# Changing a nanobody against an actinomycete glyoxalase-like protein

Target, a glyoxalase-like domain-containing protein from Actinomycetes: MGVFIGAVVLHTPDPGGASEFWRGALGYDAATSNADFLHPPEWHPPSGSRAEHGAPHVHLDGGDATHLDLWVDADSDLETEVARLIALGARRVEWTYAEGADHVVLEAPDGTLLCVIP

Starting nanobody: EVQLQASGGGLVQAGGSLRLSCAASGRTSSRYRTAWFRQAPGKEREFVTAIILSSGSTSYTDSVKGRFTISRDNAKNTVYLEMNSLKPEDTAVYYCATVYTPYSSRYRSPSAYEYWGQGTQVTVSS

Predicted structure:
């Protein structure tokens, strides 16, 4: 139940240099086709459950501000979790969603941006 | 790692149709967002359409809405692009790409995608 951190998205104007540093610092591997995506060694895609996910991934992004990608656990749904997070003190923020987007962006009480991903 | 194989390109007359396939192998998951990009000669790779494999949620660039349809068959680990009413302006190499954590505000940028297939050429003659 609930949400878990699927990825930490780090803003950087230099994804290449950041990738080299974070791979070394964390012992992570980069995705074969795009070194902006870092994952634990021996990682495999989870079935959507917290228990199977393992350690968070790291995504290096030249555009978006640093934020957490919160994945909805397999036994829950987006609407339930967004309502629960708002009840805990998160708030919706003004956000330009692209067409077809089905995630919700919230701000935690401390200002941390959260992408809640169904 | 995930490997993607794009196929189905070819030469077609304006007004015609084609169906592209993007077959995935390796460590696949329904949490991926899979997109089609295209690159015409002398231009940058541009976003065409994307689908989130778990929900089926889609997005399209304006110039293809109503003409192109993205779909998926998760049992076959394959994403399709059905292209109808093709125009010469649709001529390009089409690439499929995928990303495990499907959300960046830059999801229409190539930099938002982890794995890329080889391109397949689509040529639309007038």

The target's site combines strand residues, including His57, His59 and Trp71, with loops carrying Asn34, Phe37, Trp43, Asp64 and Asp102. The nanobody meets it mainly through CDR3, its third binding loop. Numbering is sequential along each chain, not by an antibody scheme. All structures and binding changes here are computed predictions, not observations.

## Trial 1: tyrosine 100 to phenylalanine, serine 111 to aspartate

In CDR3, Tyr100 lies against the target's Trp43, Pro45, Pro46, His57 and Trp71, while the Ser111 backbone hydrogen-bonds to target Asn34. The modelled interaction is essentially unchanged, and the start remains the working design. Both replacements keep those contacts, suggesting that neither original hydroxyl matters much.

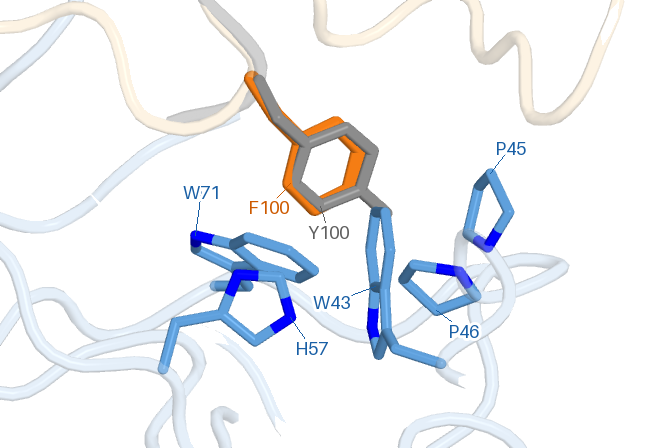
Tyrosine 100 to phenylalanine near target Trp43, Pro45 and Trp71, with the old side chain gray, the new one orange and target residues blue. Here and below, any dashes link polar atoms that lie close in one sampled model; the text follows the consensus of the predictions, so the two can differ.

## Trial 2: serine 29 to threonine, tyrosine 107 to isoleucine

Ser29 in CDR1 touches target Pro45. Tyr107 in CDR3 rests on target Ala98 and hydrogen-bonds to the neighboring Glu99 backbone. The modelled interaction gets stronger, and both changes enter the working design.

Thr29 only grazes the target's Pro45 and Pro46, and Ile107 keeps Ala98 but loses the hydrogen bond. These contacts explain no gain, and neither change can be credited alone.

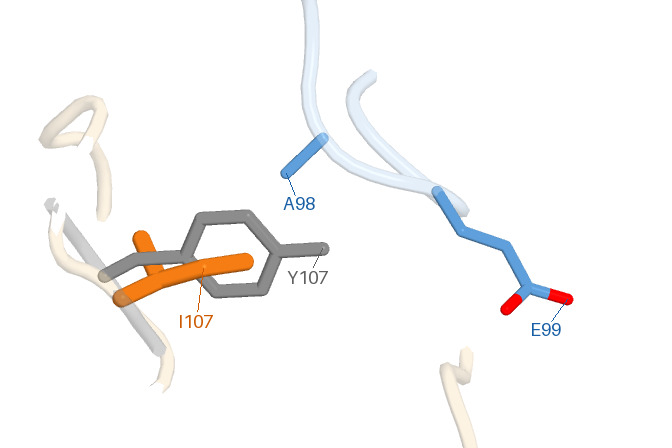
Tyrosine 107 to isoleucine, with target Ala98 and Glu99.

## Trial 3: threonine 29 to serine, threonine 101 to glutamate, glutamate 114 to methionine

Thr29 sits at the interface's edge. In CDR3, Thr101 touches target Trp71, and Glu114 touches target Ala31 and Phe37. Together the changes strengthen the modelled interaction, and all are kept.

Ser29 has no lasting contact. Glu101 meets target Ala7 and hydrogen-bonds to target His57 and His59, despite the like charge of target Asp69 nearby. Met114 adds the target's His39 and Trp43 to the old contacts. Both are plausible contributors: a carboxylate pairs well with histidines, and methionine fits against rings.

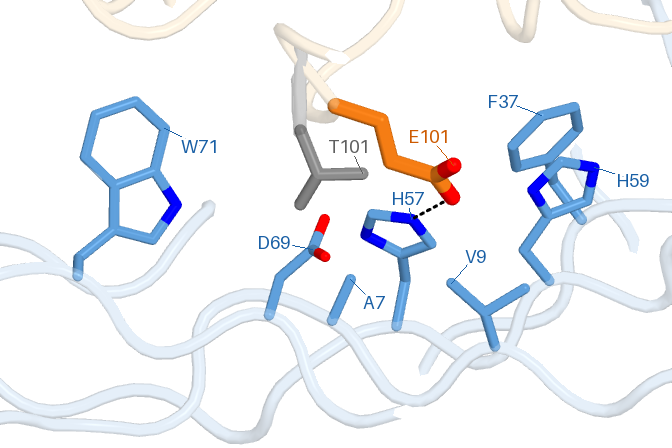
Threonine 101 to glutamate, with target Ala7, His57, His59, Asp69 and Trp71.

## Trial 4: arginine 27 to aspartate, glutamate 101 to tyrosine, serine 104 to arginine

Arg27 in CDR1 lies against target His44, Glu101 bonds to the histidine pair, and Ser104 in CDR3 brushes target Asp64. The modelled interaction becomes much weaker, so the changes are dropped.

Asp27 hydrogen-bonds to His44, and Arg104 forms salt bridges with target Asp61 and Asp64. Tyr101, however, leaves the histidines for target Ile117. That loss may outweigh the new bonds, though the changes are not separated here.

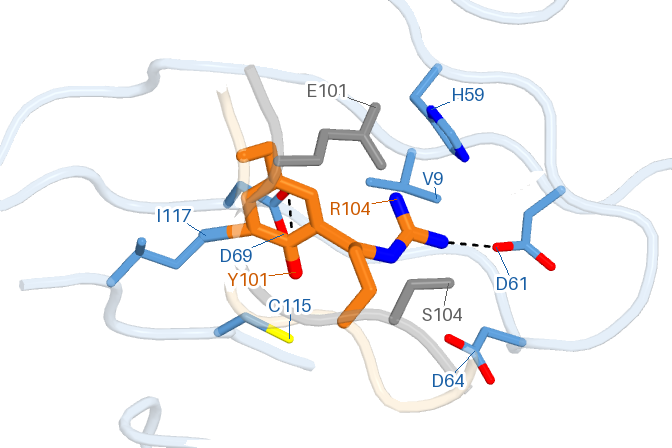
Glutamate 101 to tyrosine and serine 104 to arginine, with target His59, Asp61, Asp64 and Ile117.

## Trial 5: arginine 106 to lysine, serine 111 to threonine

Arg106 in CDR3 forms a salt bridge with target Asp61 and touches target Gly63, while Ser111 holds Asn34 through its backbone. The modelled interaction weakens sharply, and neither change is kept.

No reliable binding arrangement emerges. Lysine may fail to reproduce arginine's broad charged tip, or threonine's branch may crowd the loop; either could be responsible.

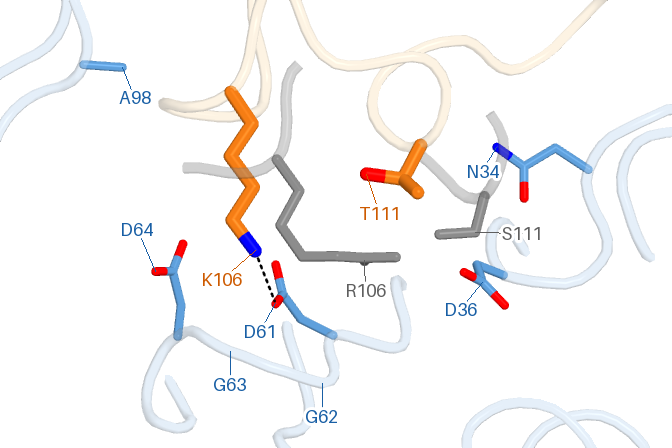
Arginine 106 to lysine and serine 111 to threonine, with target Asn34, Asp61 and Gly63.

## Trial 6: tyrosine 100 to glutamate

Tyr100 now touches the target's Gly6, Pro45, Pro46, His57 and Trp71 and hydrogen-bonds to the Pro46 backbone. With glutamate, the modelled interaction gets stronger, and Glu100 joins the working design.

It retains only Trp71. Elsewhere, the binder's Arg31 and Ser57 gain hydrogen bonds to the target backbone at Pro118 and Glu99, respectively. The ring appears dispensable, and removing it may let the loops settle differently.

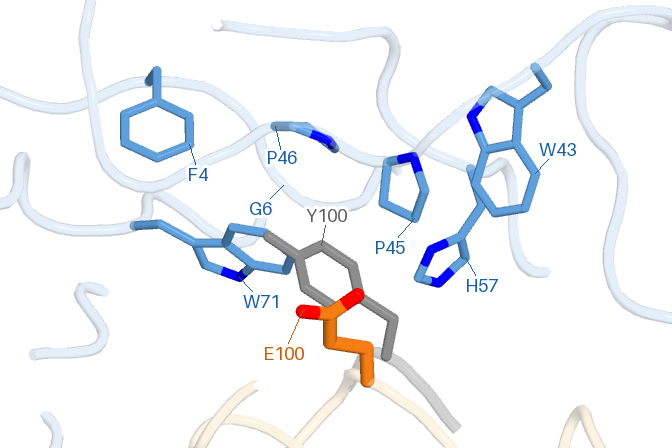
Tyrosine 100 to glutamate, with target Pro45, Pro46, His57 and Trp71.

## Trial 7: glutamate 101 to tyrosine

Glu101 still touches target Ala7 and bonds to His57 and His59. Changing it alone leaves the modelled interaction far weaker, so glutamate stays.

The nanobody can no longer be placed with confidence. A bulky, neutral ring probably cannot reproduce the carboxylate's fit against the histidines.

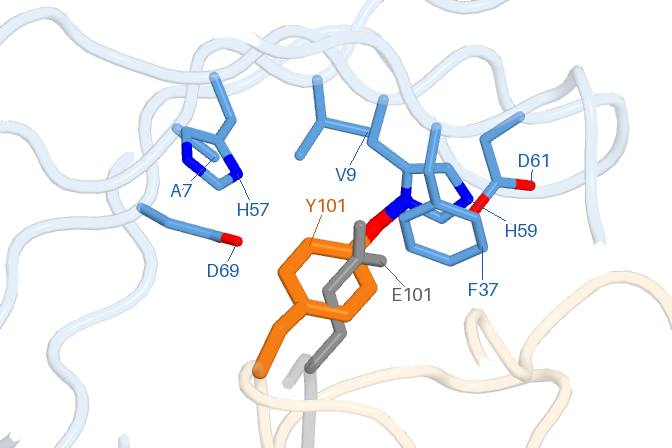
Glutamate 101 to tyrosine, with target Ala7, His57, His59 and Asp69.

## Trial 8: serine 59 to asparagine

Ser59 in CDR2 has no consistent target contact at this stage. The modelled interaction gets weaker, and serine is retained. Asn59 finds no steady partner either, so the contacts leave this result unexplained.

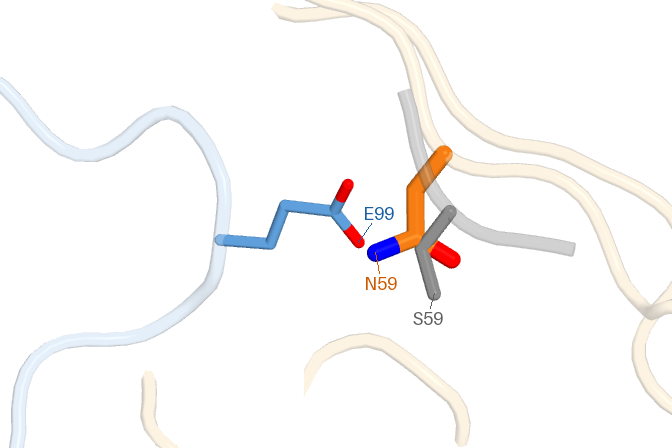
Serine 59 to asparagine, with target Glu99.

## Trial 9: methionine 114 to glutamate

Met114 rests against the target's Ala31, Phe37 and Trp43. Restoring the original glutamate weakens the modelled interaction, and the working design keeps methionine.

Glu114 loses Trp43, and the binder's Glu101 loses target Ala7 and His57. This isolates a benefit of methionine, which likely suits the nonpolar patch better than a charge does and may help position Glu101.

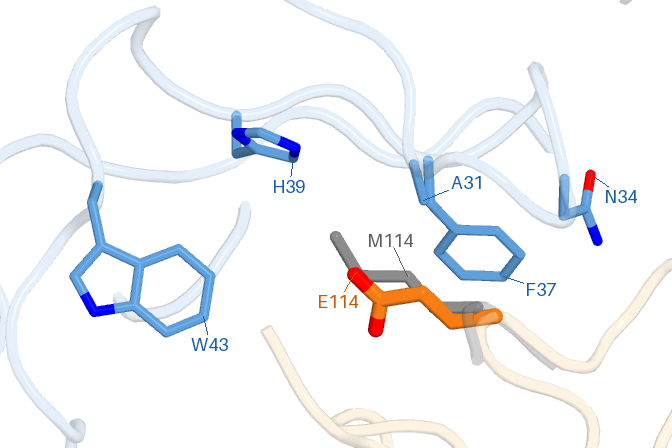
Methionine 114 to glutamate, with target Ala31, Phe37 and Trp43.

## Trial 10: valine 99 to aspartate

Val99 in CDR3 sits against target Phe37. A much weaker modelled interaction follows, and the change is discarded.

The complex has no dependable predicted arrangement. Aspartate probably pays a heavy price for giving up water beside an aromatic ring, and it adds a charge next to the binder's Glu100 and Glu101.

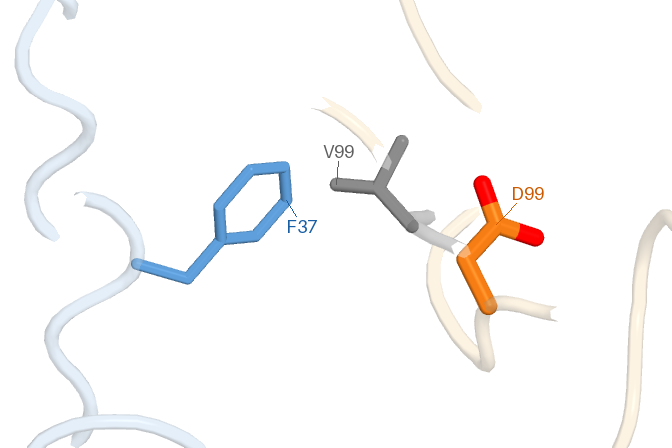
Valine 99 to aspartate, with target Phe37.

## Trial 11: serine 55 to asparagine

Ser55 in CDR2 only skims the target's Gly100 and Asp102. The modelled interaction grows stronger, and Asn55 is carried forward.

It hydrogen-bonds to Asp102, although the binder's Ser57 loses its bond to the target's Glu99 backbone. The longer amide side chain likely reaches a carboxylate that serine could not hold.

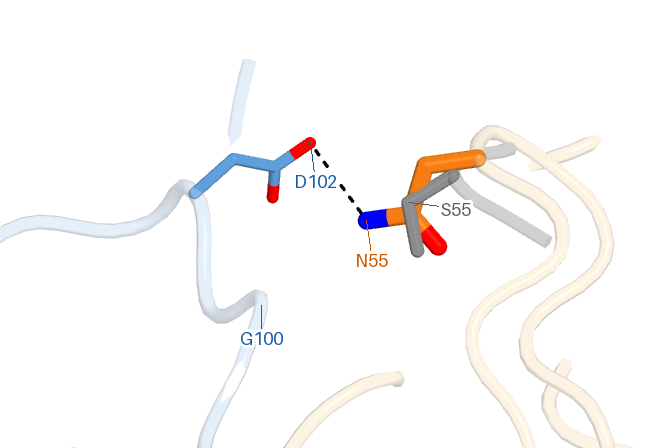
Serine 55 to asparagine, with target Gly100 and Asp102.

## Trial 12: glutamate 101 to histidine, tyrosine 113 to tryptophan

Glu101 engages target His57 and His59, and the Tyr113 backbone in CDR3 hydrogen-bonds to target Asn34. The pair makes the modelled interaction much weaker and is set aside.

Trp113 preserves the backbone bond, but His101 trades the histidines for target Phe37. The binder's Asn55 and Tyr103 also lose bonds to target Asp102. Position 101 is the likelier cause, though this trial does not isolate it.

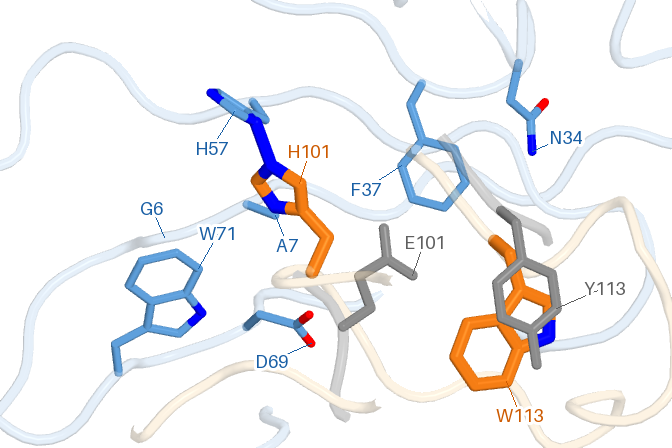
Glutamate 101 to histidine and tyrosine 113 to tryptophan, with target Asn34, Phe37 and His57.

## Trial 13: glutamate 101 to tyrosine

This change now comes with Asn55 present, and Glu101 has the same histidine partners. Again the modelled interaction is far weaker, and glutamate remains. No trustworthy placement emerges, suggesting that the CDR2 bond cannot compensate for losing the carboxylate.

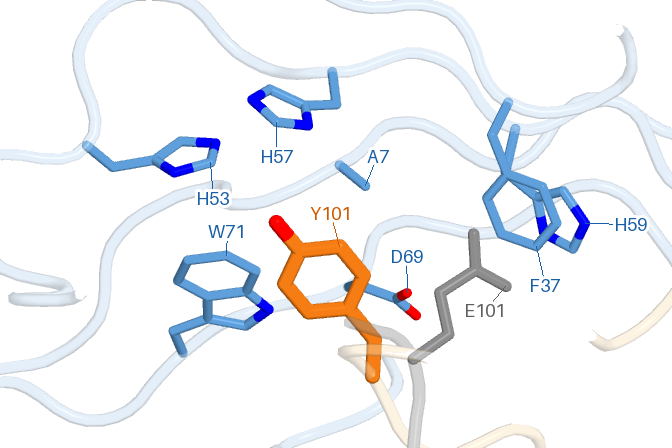
Glutamate 101 to tyrosine, with target Phe37, His57, His59 and Trp71.

## Trial 14: tyrosine 103 to lysine

The binder's Tyr103, in CDR3, lies against the target's Ala101 and His103 and hydrogen-bonds to both the backbone and side chain of target Asp102. Lysine greatly weakens the modelled interaction and is not adopted.

The nanobody's position becomes uncertain. Although a positive charge might seem suited to Asp102, a flexible chain probably cannot replace tyrosine's flat ring and well-placed hydroxyl.

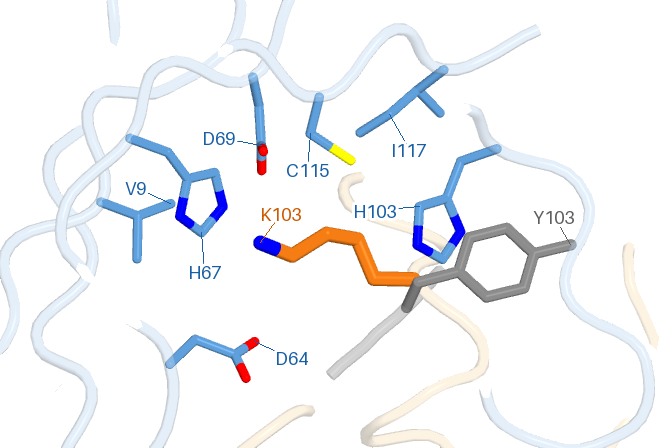
Tyrosine 103 to lysine, with target Asp64, Asp69, His103 and Ile117.

## Trial 15: glutamate 101 to histidine

Glu101, bonded to target His57 and His59, is the only residue changed. The modelled interaction gets much weaker, leaving the working design as it was.

The nanobody shifts, and His101 merely brushes target Ile117. The binder's Arg108 gains a salt bridge with target Glu99, but its Tyr103 and Arg106 lose contacts. Histidine can hydrogen-bond, so its poor showing suggests that glutamate's charge or shape matters too.

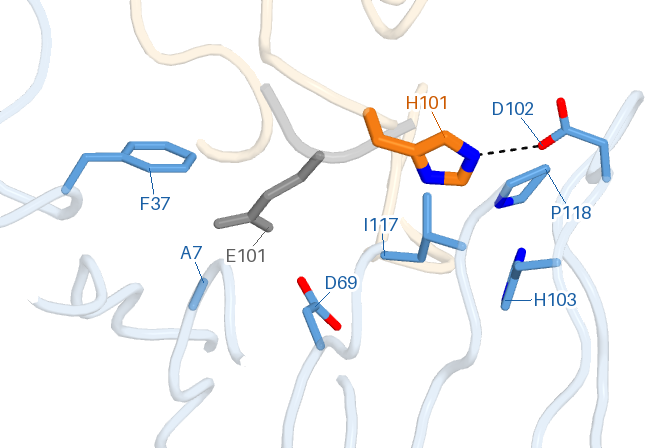
Glutamate 101 to histidine, with target Ala7, Asp69, His103 and Ile117.

## The resulting design

The best design overall comes from trial 11: EVQLQASGGGLVQAGGSLRLSCAASGRTSSRYRTAWFRQAPGKEREFVTAIILSNGSTSYTDSVKGRFTISRDNAKNTVYLEMNSLKPEDTAVYYCATVEEPYSSRIRSPSAYMYWGQGTQVTVSS

It differs from the start at Asn55, Glu100, Glu101, Ile107 and Met114. Its modelled interaction is far stronger than the start's, and its interface is predicted with confidence.

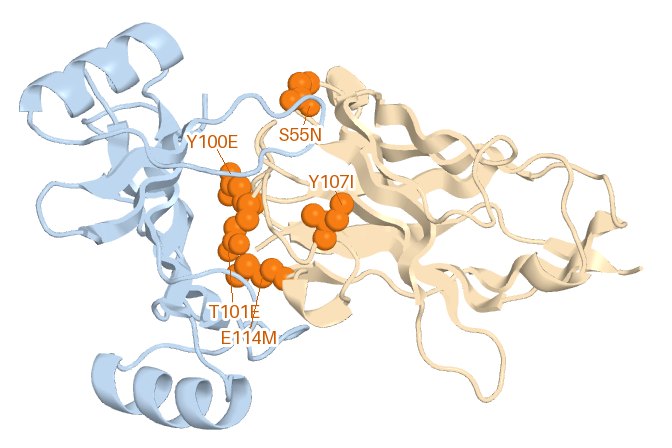
The final complex, with the target pale blue, the binder pale orange and side chains that differ from the start as orange spheres.

## What this target wants from a binder

The predictions favor a CDR3 anchored by glutamate at 101, hydrogen-bonded to target His57 and His59. Around it, they favor nonpolar Val99 and Met114 against target Phe37, with methionine also reaching target Trp43. The target's Asp102 loop is suited by the binder's Tyr103 ring and Asn55 amide. At binder position 100, glutamate is preferred to tyrosine despite touching less of the target.

Supporting contacts run from the binder's Ser105 to target Asp64, from its Arg31 to target Trp71, and from its backbone at 111 and 113 to target Asn34. Ile107 is retained, but its own contribution is unresolved.

The predictions disfavor tyrosine or histidine at binder position 101, acidic side chains at 99 or 114, lysine at 103, asparagine at 59, and Lys106 combined with Thr111. New salt bridges elsewhere do not rescue the modelled interaction when Glu101's hold on the histidines is lost.